# A nanobody against an archaeal HEPN domain-containing protein

An exposed leucine stands out on the helical face this nanobody is modelled against, a hydrophobic knob among arginines, acidic residues and a glutamine. The target is a HEPN domain-containing protein from a Euryarchaeota archaeon. All structures and outcomes here are model predictions, and none has been checked by experiment.

Target sequence: MAIRPETKVWWGQAQRDFAIARLTHGERAYDAAVFFCEQASQKALKALILHRTAKMPPRIHNLPELGRLVGVPAKLSRFLAELQPHYIRTRYPDAAGAVTNKIYDGRLSLHFQRGTEKVLDWVRSRLR

Starting nanobody sequence: EVQLVESGGGLVQAGGSLRLSCVASGITLSGDLLAWYRQPPGNERDWVATIYRSRTAYADSVKGRFTVSRDNAKNTLYLQMNSLEPEDTATYYCWDIDNNIWGQGTLVTVSS

The predicted pose of the binder on its target:
């Protein structure tokens, strides 16, 4: 099945966001790296929803719900639940308690990057 | 059809150096966001390095030994690999992320 132009946009943006996560991690901006991991995961799942339904992706920011809508494996569902709180924390520093650099370090950033890569790999296999 | 073609792989002794090249056939490497990945024998493909304009990032395992660079005039992406170790043995792939185009890979073998 050919990938529709709209799906390519969402998928391409997911891949771009993940590459930016790696760049920001290398610059030791670990909160930004986690922000881009969450964005990449969200956009990848929305690309798959669009691919399967031919409808605009929902305005849902809940990663576990998006994962359930496309049927991610249990291990990825748990990862998405782990990543979900960072949707708010990386966008709204006051919600994260004002000192985000004490919450996010290189180890945590790498952890989320590894999981996000698995999400993207899983979605890629389903876009065929 | 557009393809990326890697070259410069081969057999090298530990401590040696290689420079990999990646060129596009049919179009310019016009994407700003480019990467190198590698697949060790029997393993999954691992990220090596990313370049976005002047910004670069490297996997911890290659930091300080590998350098990614781009020559827009030659439409070529490079990976300079120094102080090679047996663990660097892999097939190396280039990826134009903006255009979602992968190369076919070039084998690097590092002997002890």
């Amino acid at each position: 099945m050919a990938i529709r132009p709209e799906t390519k946009v969402w998928w391409g943006q997911a891949q771009r966001d993940f590459a930016i996560a790696r760049l920001t991690h290398g610059e030791r901006a670990y909160d930004a790296a986690v922000f881009f991991c969450e964005q990449a995961s969200q956009k990848a799942l929305k690309a798959l929803i669009l691919h399967r339904t031919a409808k605009m992706p929902p305005r849902i920011h809940n990663l576990p719900e998006l994962g359930r809508l496309v049927g991610v494996p249990a291990k990825l569902s748990r990862f998405l639940a782990e990543l979900q709180p960072h949707y708010i924390r990386t966008r709204y520093p006051d919600a994260a308690g004002a000192v985000t650099n004490k919450i996010y370090d290189g180890r945590l950033s790498l952890h989320f990057q590894r999981g996000t890569e698995k999400v993207l790999d899983w979605v890629r296999s389903r876009l065929r | 059809e557009v393809q990326l073609v890697e070259s410069g792989g081969g057999l090298v002794q530990a401590g040696g150096s290689l420079r990999l090249s990646c060129v596009a056939s049919g179009i310019t490497l016009s994407g700003d966001l480019l990467a190198w990945y590698r697949q060790p024998p029997g393993n999954e493909r691992d990220w090596v390095a990313t370049i976005y304009r002047s910004r670069t990032a490297y996997a911890d395992s290659v930091k300080g030994r590998f350098t990614v660079s781009r020559d827009n005039a030659k439409n070529t992406l490079y990976l300079q690999m120094n102080s090679l170790e047996p663990e660097d043995t892999a097939t190396y792939y280039c990826w134009d992320i903006d255009n979602n185009i992968w190369g076919q890979g070039t084998l690097v073998t590092v002997s002890s």

The leucine is the target's L23, and the binder's CDR2 gathers around it. Positions are numbered sequentially along each chain, without an antibody numbering scheme. Each design is made from, and compared with, the parent sequence, meaning the best one so far. All changes are in the binder.

## L to S at position 33

Given L to S at position 33, the model expects greatly diminished binding. In the parent sequence, this CDR1 leucine rests against the target's R16 and A19. With serine, the binder has no reliable placement. A short, polar side chain probably cannot cover the alanine's methyl group and the arginine's hydrocarbon stem. L33 stays.

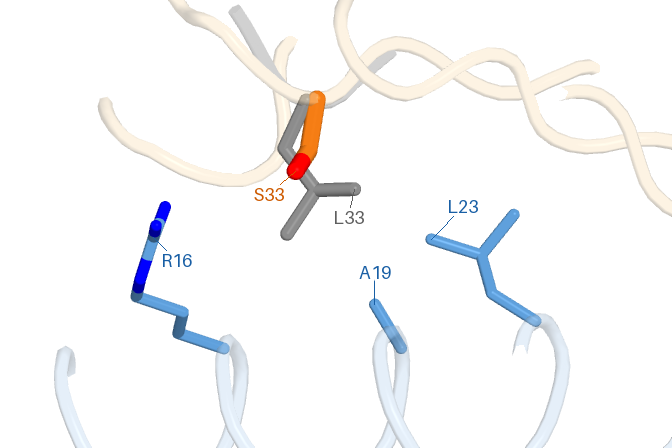
L to S at position 33, laid onto the parent's pose near target R16, A19 and L23, with the old side chain gray, the new one orange and target residues blue. Only one of the repeated predictions is pictured each time, with dashes for its possible hydrogen bonds; some don't hold up in repeat predictions, and the text doesn't count them.

## R to K at position 55 and A to W at position 57

Introduced together, R to K at position 55 and A to W at position 57 are a major predicted setback. Both original CDR2 residues touch the target's L23, and R55 also forms a salt bridge with its E27. The model cannot settle on a pose for the variant. Lysine keeps the charge with less reach, while tryptophan may be too large for an alanine's place. Either could be responsible, and neither is kept.

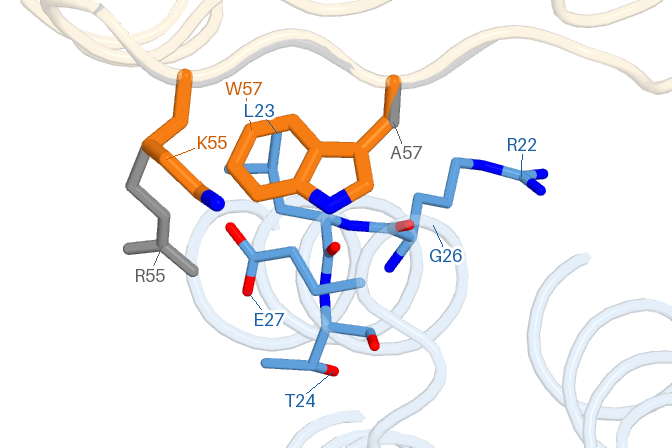
R to K at position 55 and A to W at position 57, laid onto the parent's pose near target R22, L23 and E27.

## L to I at position 33

Judged against the parent sequence, L to I at position 33 confers improved predicted binding. Isoleucine meets the same target residues as leucine, R16 and A19, so the contacts alone do not explain the gain. Branching closer to the backbone may fit the same hydrophobic bulk more snugly against the helix. I33 is carried forward.

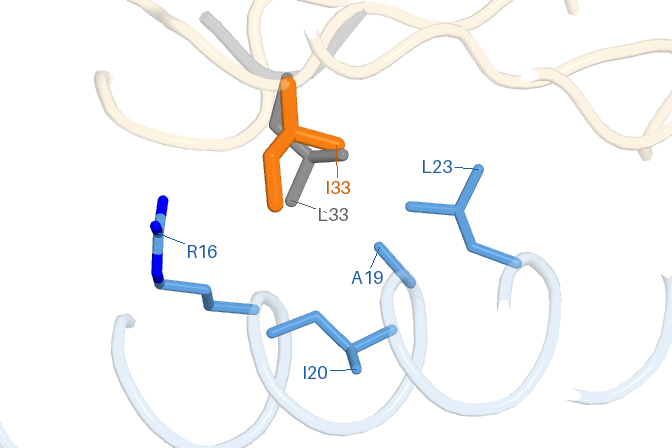
L to I at position 33, with target R16, A19, I20 and L23.

## R to N at position 53 and T to I at position 56

The design with R to N at position 53 and T to I at position 56 performs better in the model than the parent sequence. CDR2 position 53 has no lasting target contact before or after, and position 56 only grazes the target's L23 in both forms. No new contact accounts for the result. Shedding a positive charge near an arginine-rich site could help, as could an effect on loop shape, but the two changes cannot be separated. Both enter the parent sequence.

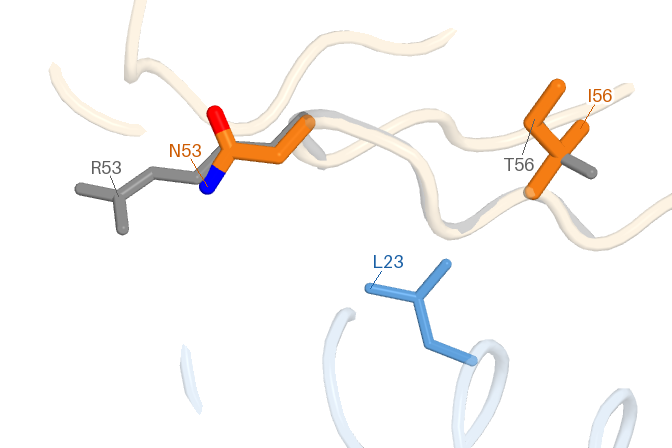
R to N at position 53 and T to I at position 56, with target L23.

## N to R at position 53 and S to K at position 54

By the model's reckoning, N to R at position 53 with S to K at position 54 makes a much weaker binder. Neither position holds a steady contact with the target in either design, leaving the loss unexplained by contacts. The pair adds positive charge to CDR2, which the target's arginines might repel from a distance. N53 and S54 remain.

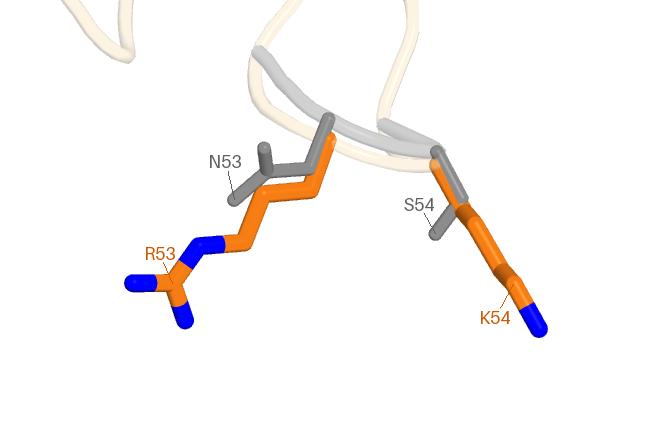
N to R at position 53 and S to K at position 54, with no target residue close enough to be drawn.

## R to L at position 55 and A to V at position 57

With R to L at position 55 and A to V at position 57, predicted recognition of the target is far poorer. The parent's R55 and A57 both lie against the target's L23, whereas this variant has no dependable pose. More hydrophobic side chains might seem suited to a leucine, but L55 cannot form the salt bridge to the target's E27, and valine may crowd position 57. The pair is dropped.

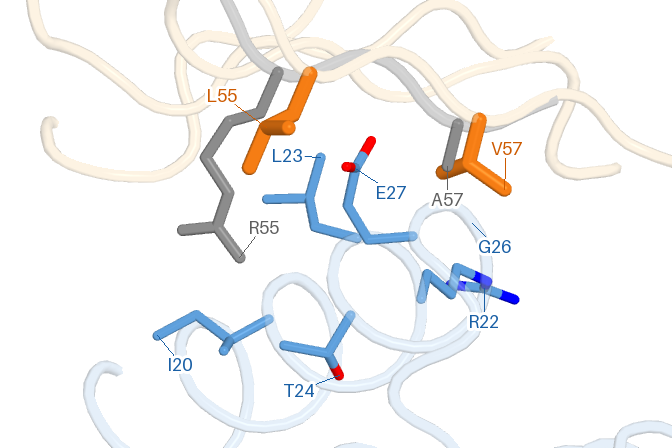
R to L at position 55 and A to V at position 57, with target residues including L23 and E27.

## D to I at position 98

Given D to I at position 98, the model expects sharply reduced binding. D98, in CDR3, forms a salt bridge with the target's R16. Isoleucine offers that arginine neither charge nor a hydrogen-bond acceptor, and the modelled complex becomes uncertain. Since this is the only change, the salt bridge looks like an important anchor. D98 stays.

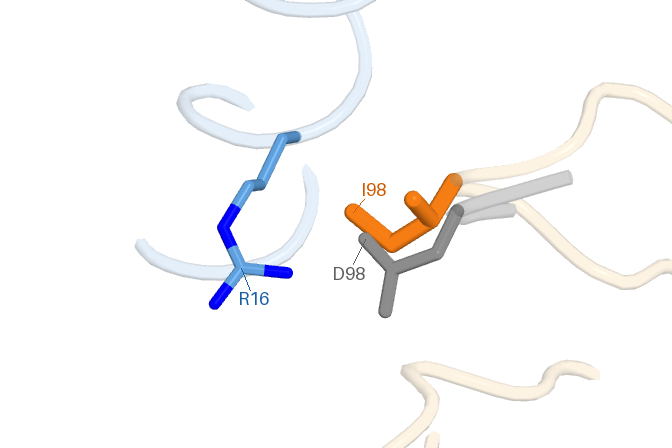
D to I at position 98, laid onto the parent's pose beside target R16.

## N to D at position 53 and I to V at position 97

Introduced into this binder, N to D at position 53 and I to V at position 97 are about neutral for predicted binding. Position 53 still makes no steady contact, and valine in CDR3 rests on the target's Q15 as isoleucine does. The added negative charge brings no evident benefit in this pairing, so charge may be only part of the story in CDR2. The parent sequence is unchanged.

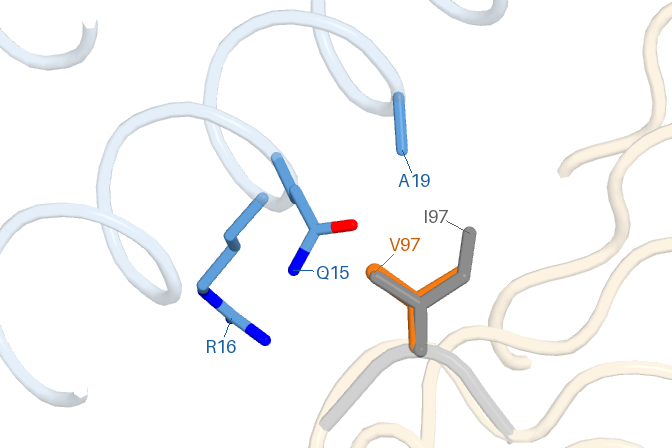
I to V at position 97, with target Q15, R16 and A19.

## W to H at position 95 and D to W at position 98

Judged against the parent sequence, W to H at position 95 with D to W at position 98 greatly diminishes predicted binding. In the parent's CDR3, W95 lies against the target's Q15 and D98 pairs with its R16. The variant cannot be placed with confidence. Histidine offers a smaller ring, and tryptophan removes the acidic group. Losing D98 could be enough, as with isoleucine there, so the cost of histidine is unknown. Neither is kept.

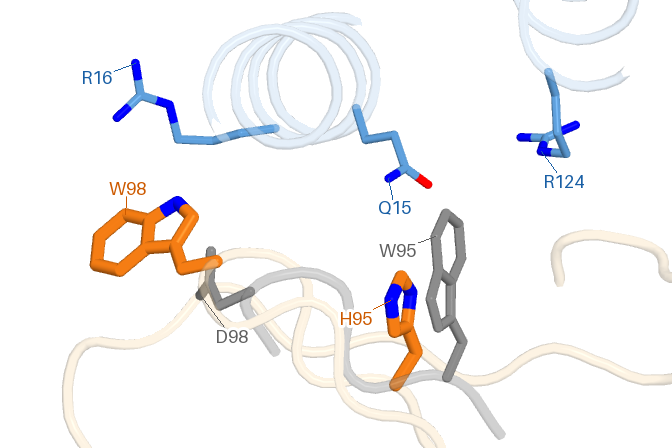
W to H at position 95 and D to W at position 98, with target Q15, R16 and R124.

## T to Y at position 50

Against the target, the design with T to Y at position 50 is predicted to perform far worse than the parent sequence. T50 is a compact CDR2 residue tucked against the target's L23. Tyrosine yields no trustworthy pose, plausibly because its ring needs space that the target helix occupies. T50 stays.

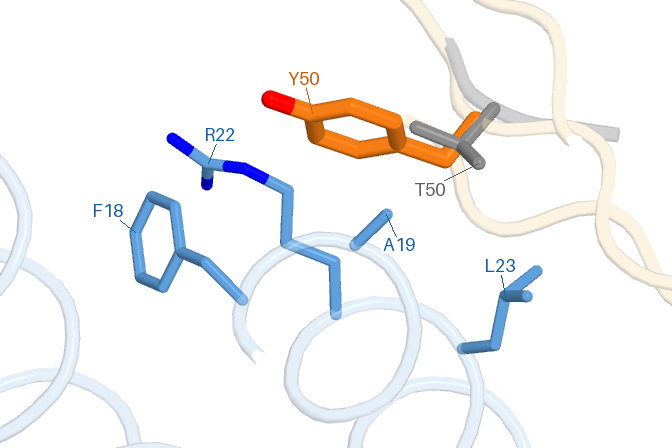
T to Y at position 50, laid onto the parent's pose near target F18, A19, R22 and L23.

## W to K at position 95

By the model's reckoning, W to K at position 95 gives a far weaker binder. Tryptophan presents a broad, flat surface to the target's Q15, and with lysine the binder's position is unresolved. A flexible, charged chain probably replaces that surface poorly, and it brings positive charge to a site already bearing arginines. W95 is retained.

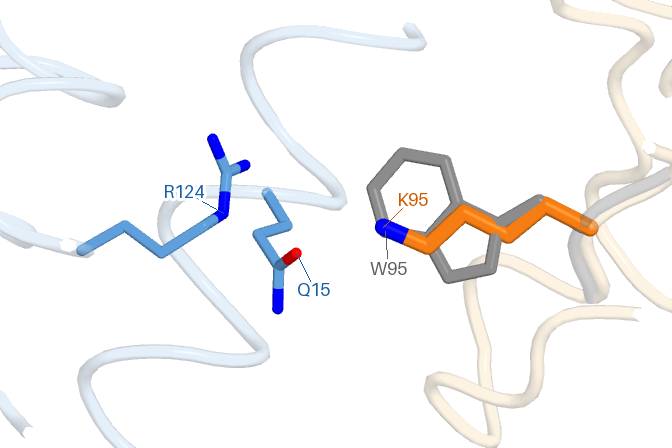
W to K at position 95, laid onto the parent's pose near target Q15 and R124.

## R to L at position 55 and I to K at position 97

With R to L at position 55 and I to K at position 97, modelled recognition is much poorer. The parent uses R55 against the target's L23 and E27, and I97 against its Q15. No convincing pose emerges for the variant. Leucine again removes the charge that pairs with E27, while lysine puts a charge at a hydrophobic position. The blame cannot be divided, and both are discarded.

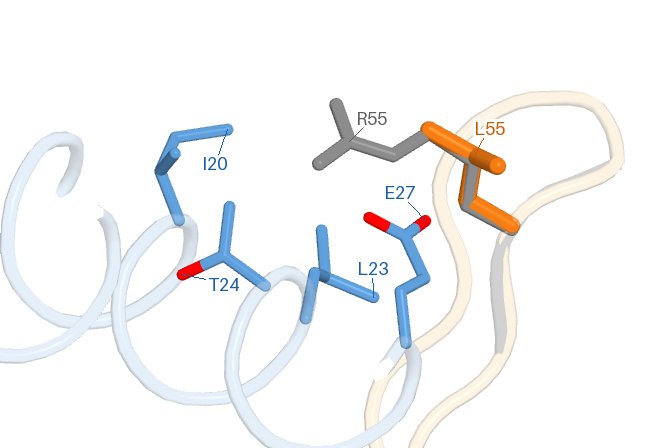
R to L at position 55, laid onto the parent's pose near target I20, L23, T24 and E27.

## T to S at position 50 and Y to L at position 52

Given T to S at position 50 and Y to L at position 52, the model expects much weaker binding. Both new residues still touch the target's L23. However, the parent's Y52 also hydrogen-bonds to the target's R16 and packs against its I20, and leucine does neither. Elsewhere, binder R55 gains packing against E27 while I97 loses contact with Q15, suggesting a shift across the interface. Loss of the tyrosine is a plausible cause, though serine may contribute. The parent sequence stands.

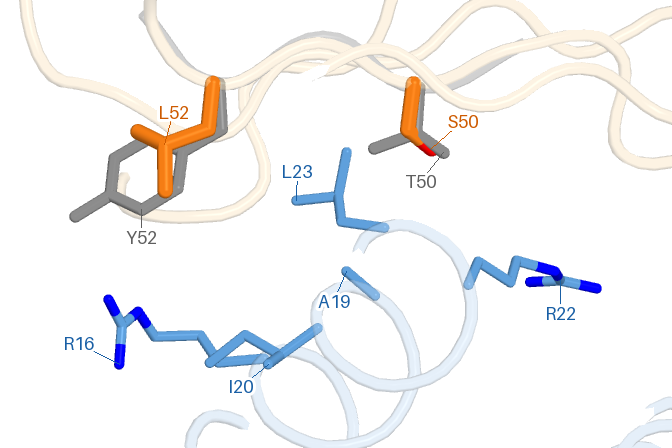
T to S at position 50 and Y to L at position 52, with target R16, A19, I20, R22 and L23.

## R to Q at position 55

Introduced alone, R to Q at position 55 is a large setback for predicted binding. Arginine lays its stem on the target's L23 and pairs its charged tip with E27. Glutamine is shorter and neutral, and leaves the model without a firm pose. This isolates R55 as important and suggests that polarity alone cannot replace its reach and charge. R55 stays.

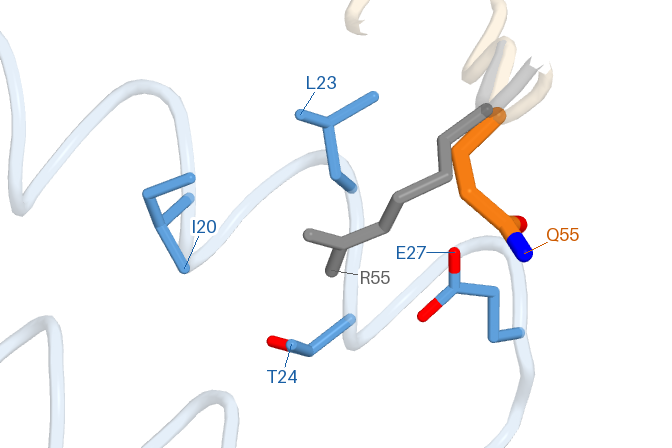
R to Q at position 55, laid onto the parent's pose near target I20, L23, T24 and E27.

## I to V at position 97

Judged against the parent sequence, I to V at position 97 confers essentially no change in predicted binding. Valine keeps the contact with the target's Q15, so isoleucine's extra carbon seems dispensable. The earlier pairing with N to D at position 53 was also about neutral, which suggests that the aspartate has little effect too. I97 remains.

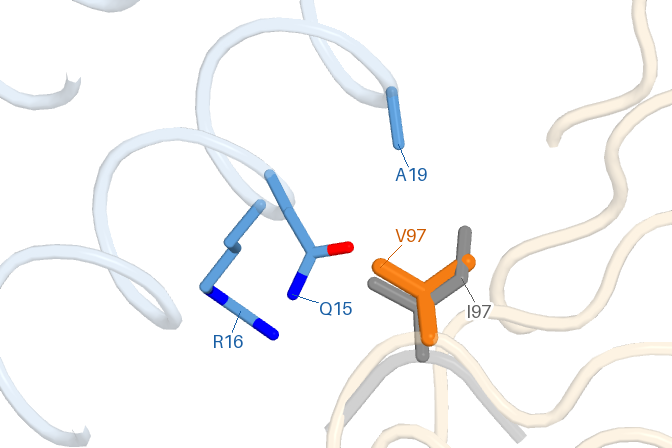
I to V at position 97, with target Q15, R16 and A19.

## T to I at position 50

The design with T to I at position 50 performs far worse in the model than the parent sequence. Threonine sits against the target's L23, but isoleucine gives no credible placement despite sharing its branched shape. Both isoleucine and tyrosine are larger than threonine, so limited room is a reasonable inference, although the small hydroxyl-bearing side chain may matter for its polarity too. T50 stays.

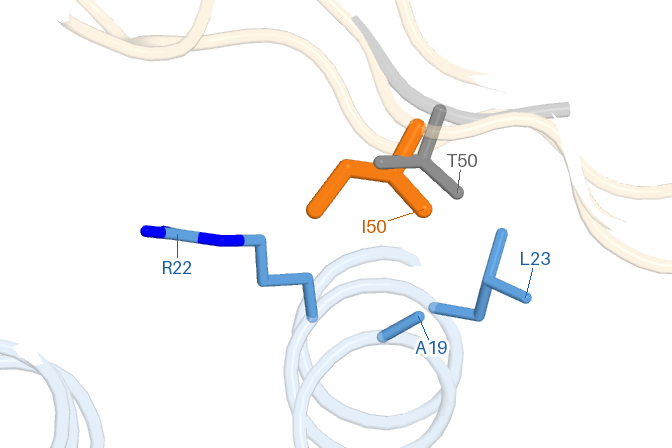
T to I at position 50, laid onto the parent's pose near target A19, R22 and L23.

## The best design overall

The best design combines L to I at position 33, R to N at position 53 and T to I at position 56. It is predicted to bind far better than the starting nanobody, with a confidently modelled interface in which I33 lies against the target's R16, A19 and I20.

Final nanobody sequence: EVQLVESGGGLVQAGGSLRLSCVASGITLSGDILAWYRQPPGNERDWVATIYNSRIAYADSVKGRFTVSRDNAKNTLYLQMNSLEPEDTATYYCWDIDNNIWGQGTLVTVSS

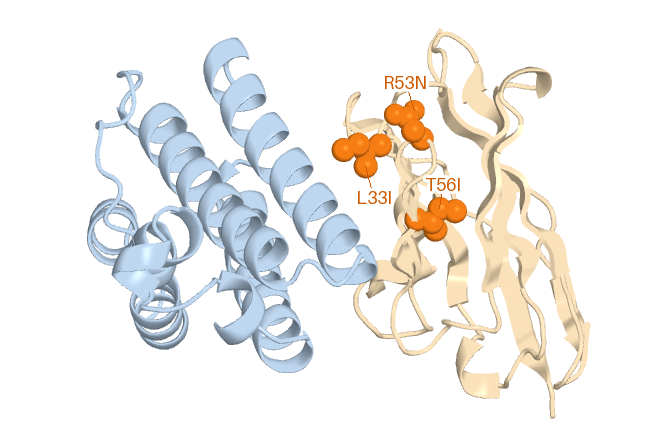
The whole final complex, with the target pale blue, the binder pale orange and the side chains that differ from the start shown as orange spheres.

## What this target wants from a binder

The predictions favor a close fit around the target's L23, with salt bridges on either side: binder R55 to target E27, and binder D98 to target R16. Around the leucine, they favor compact T50, and Y52, which combines packing with a hydrogen bond to R16. Small A57 is the safest choice, although larger residues appear there only alongside changes to R55.

Along the rest of the helix, the model prefers a branched hydrophobic residue at binder position 33, with isoleucine ahead of leucine. Against target Q15, it favors tryptophan at 95 and accepts isoleucine or valine at 97. N53 and I56 are favored as a pair, for reasons the contacts leave open. Framework W47 rests on target R22, and framework E44 lies near the like-charged target D121, but neither position has been varied.

The predictions argue against removing either salt bridge, enlarging position 50, putting a small polar residue at 33 or lysine at 95, and adding positive charge at 53 and 54 together.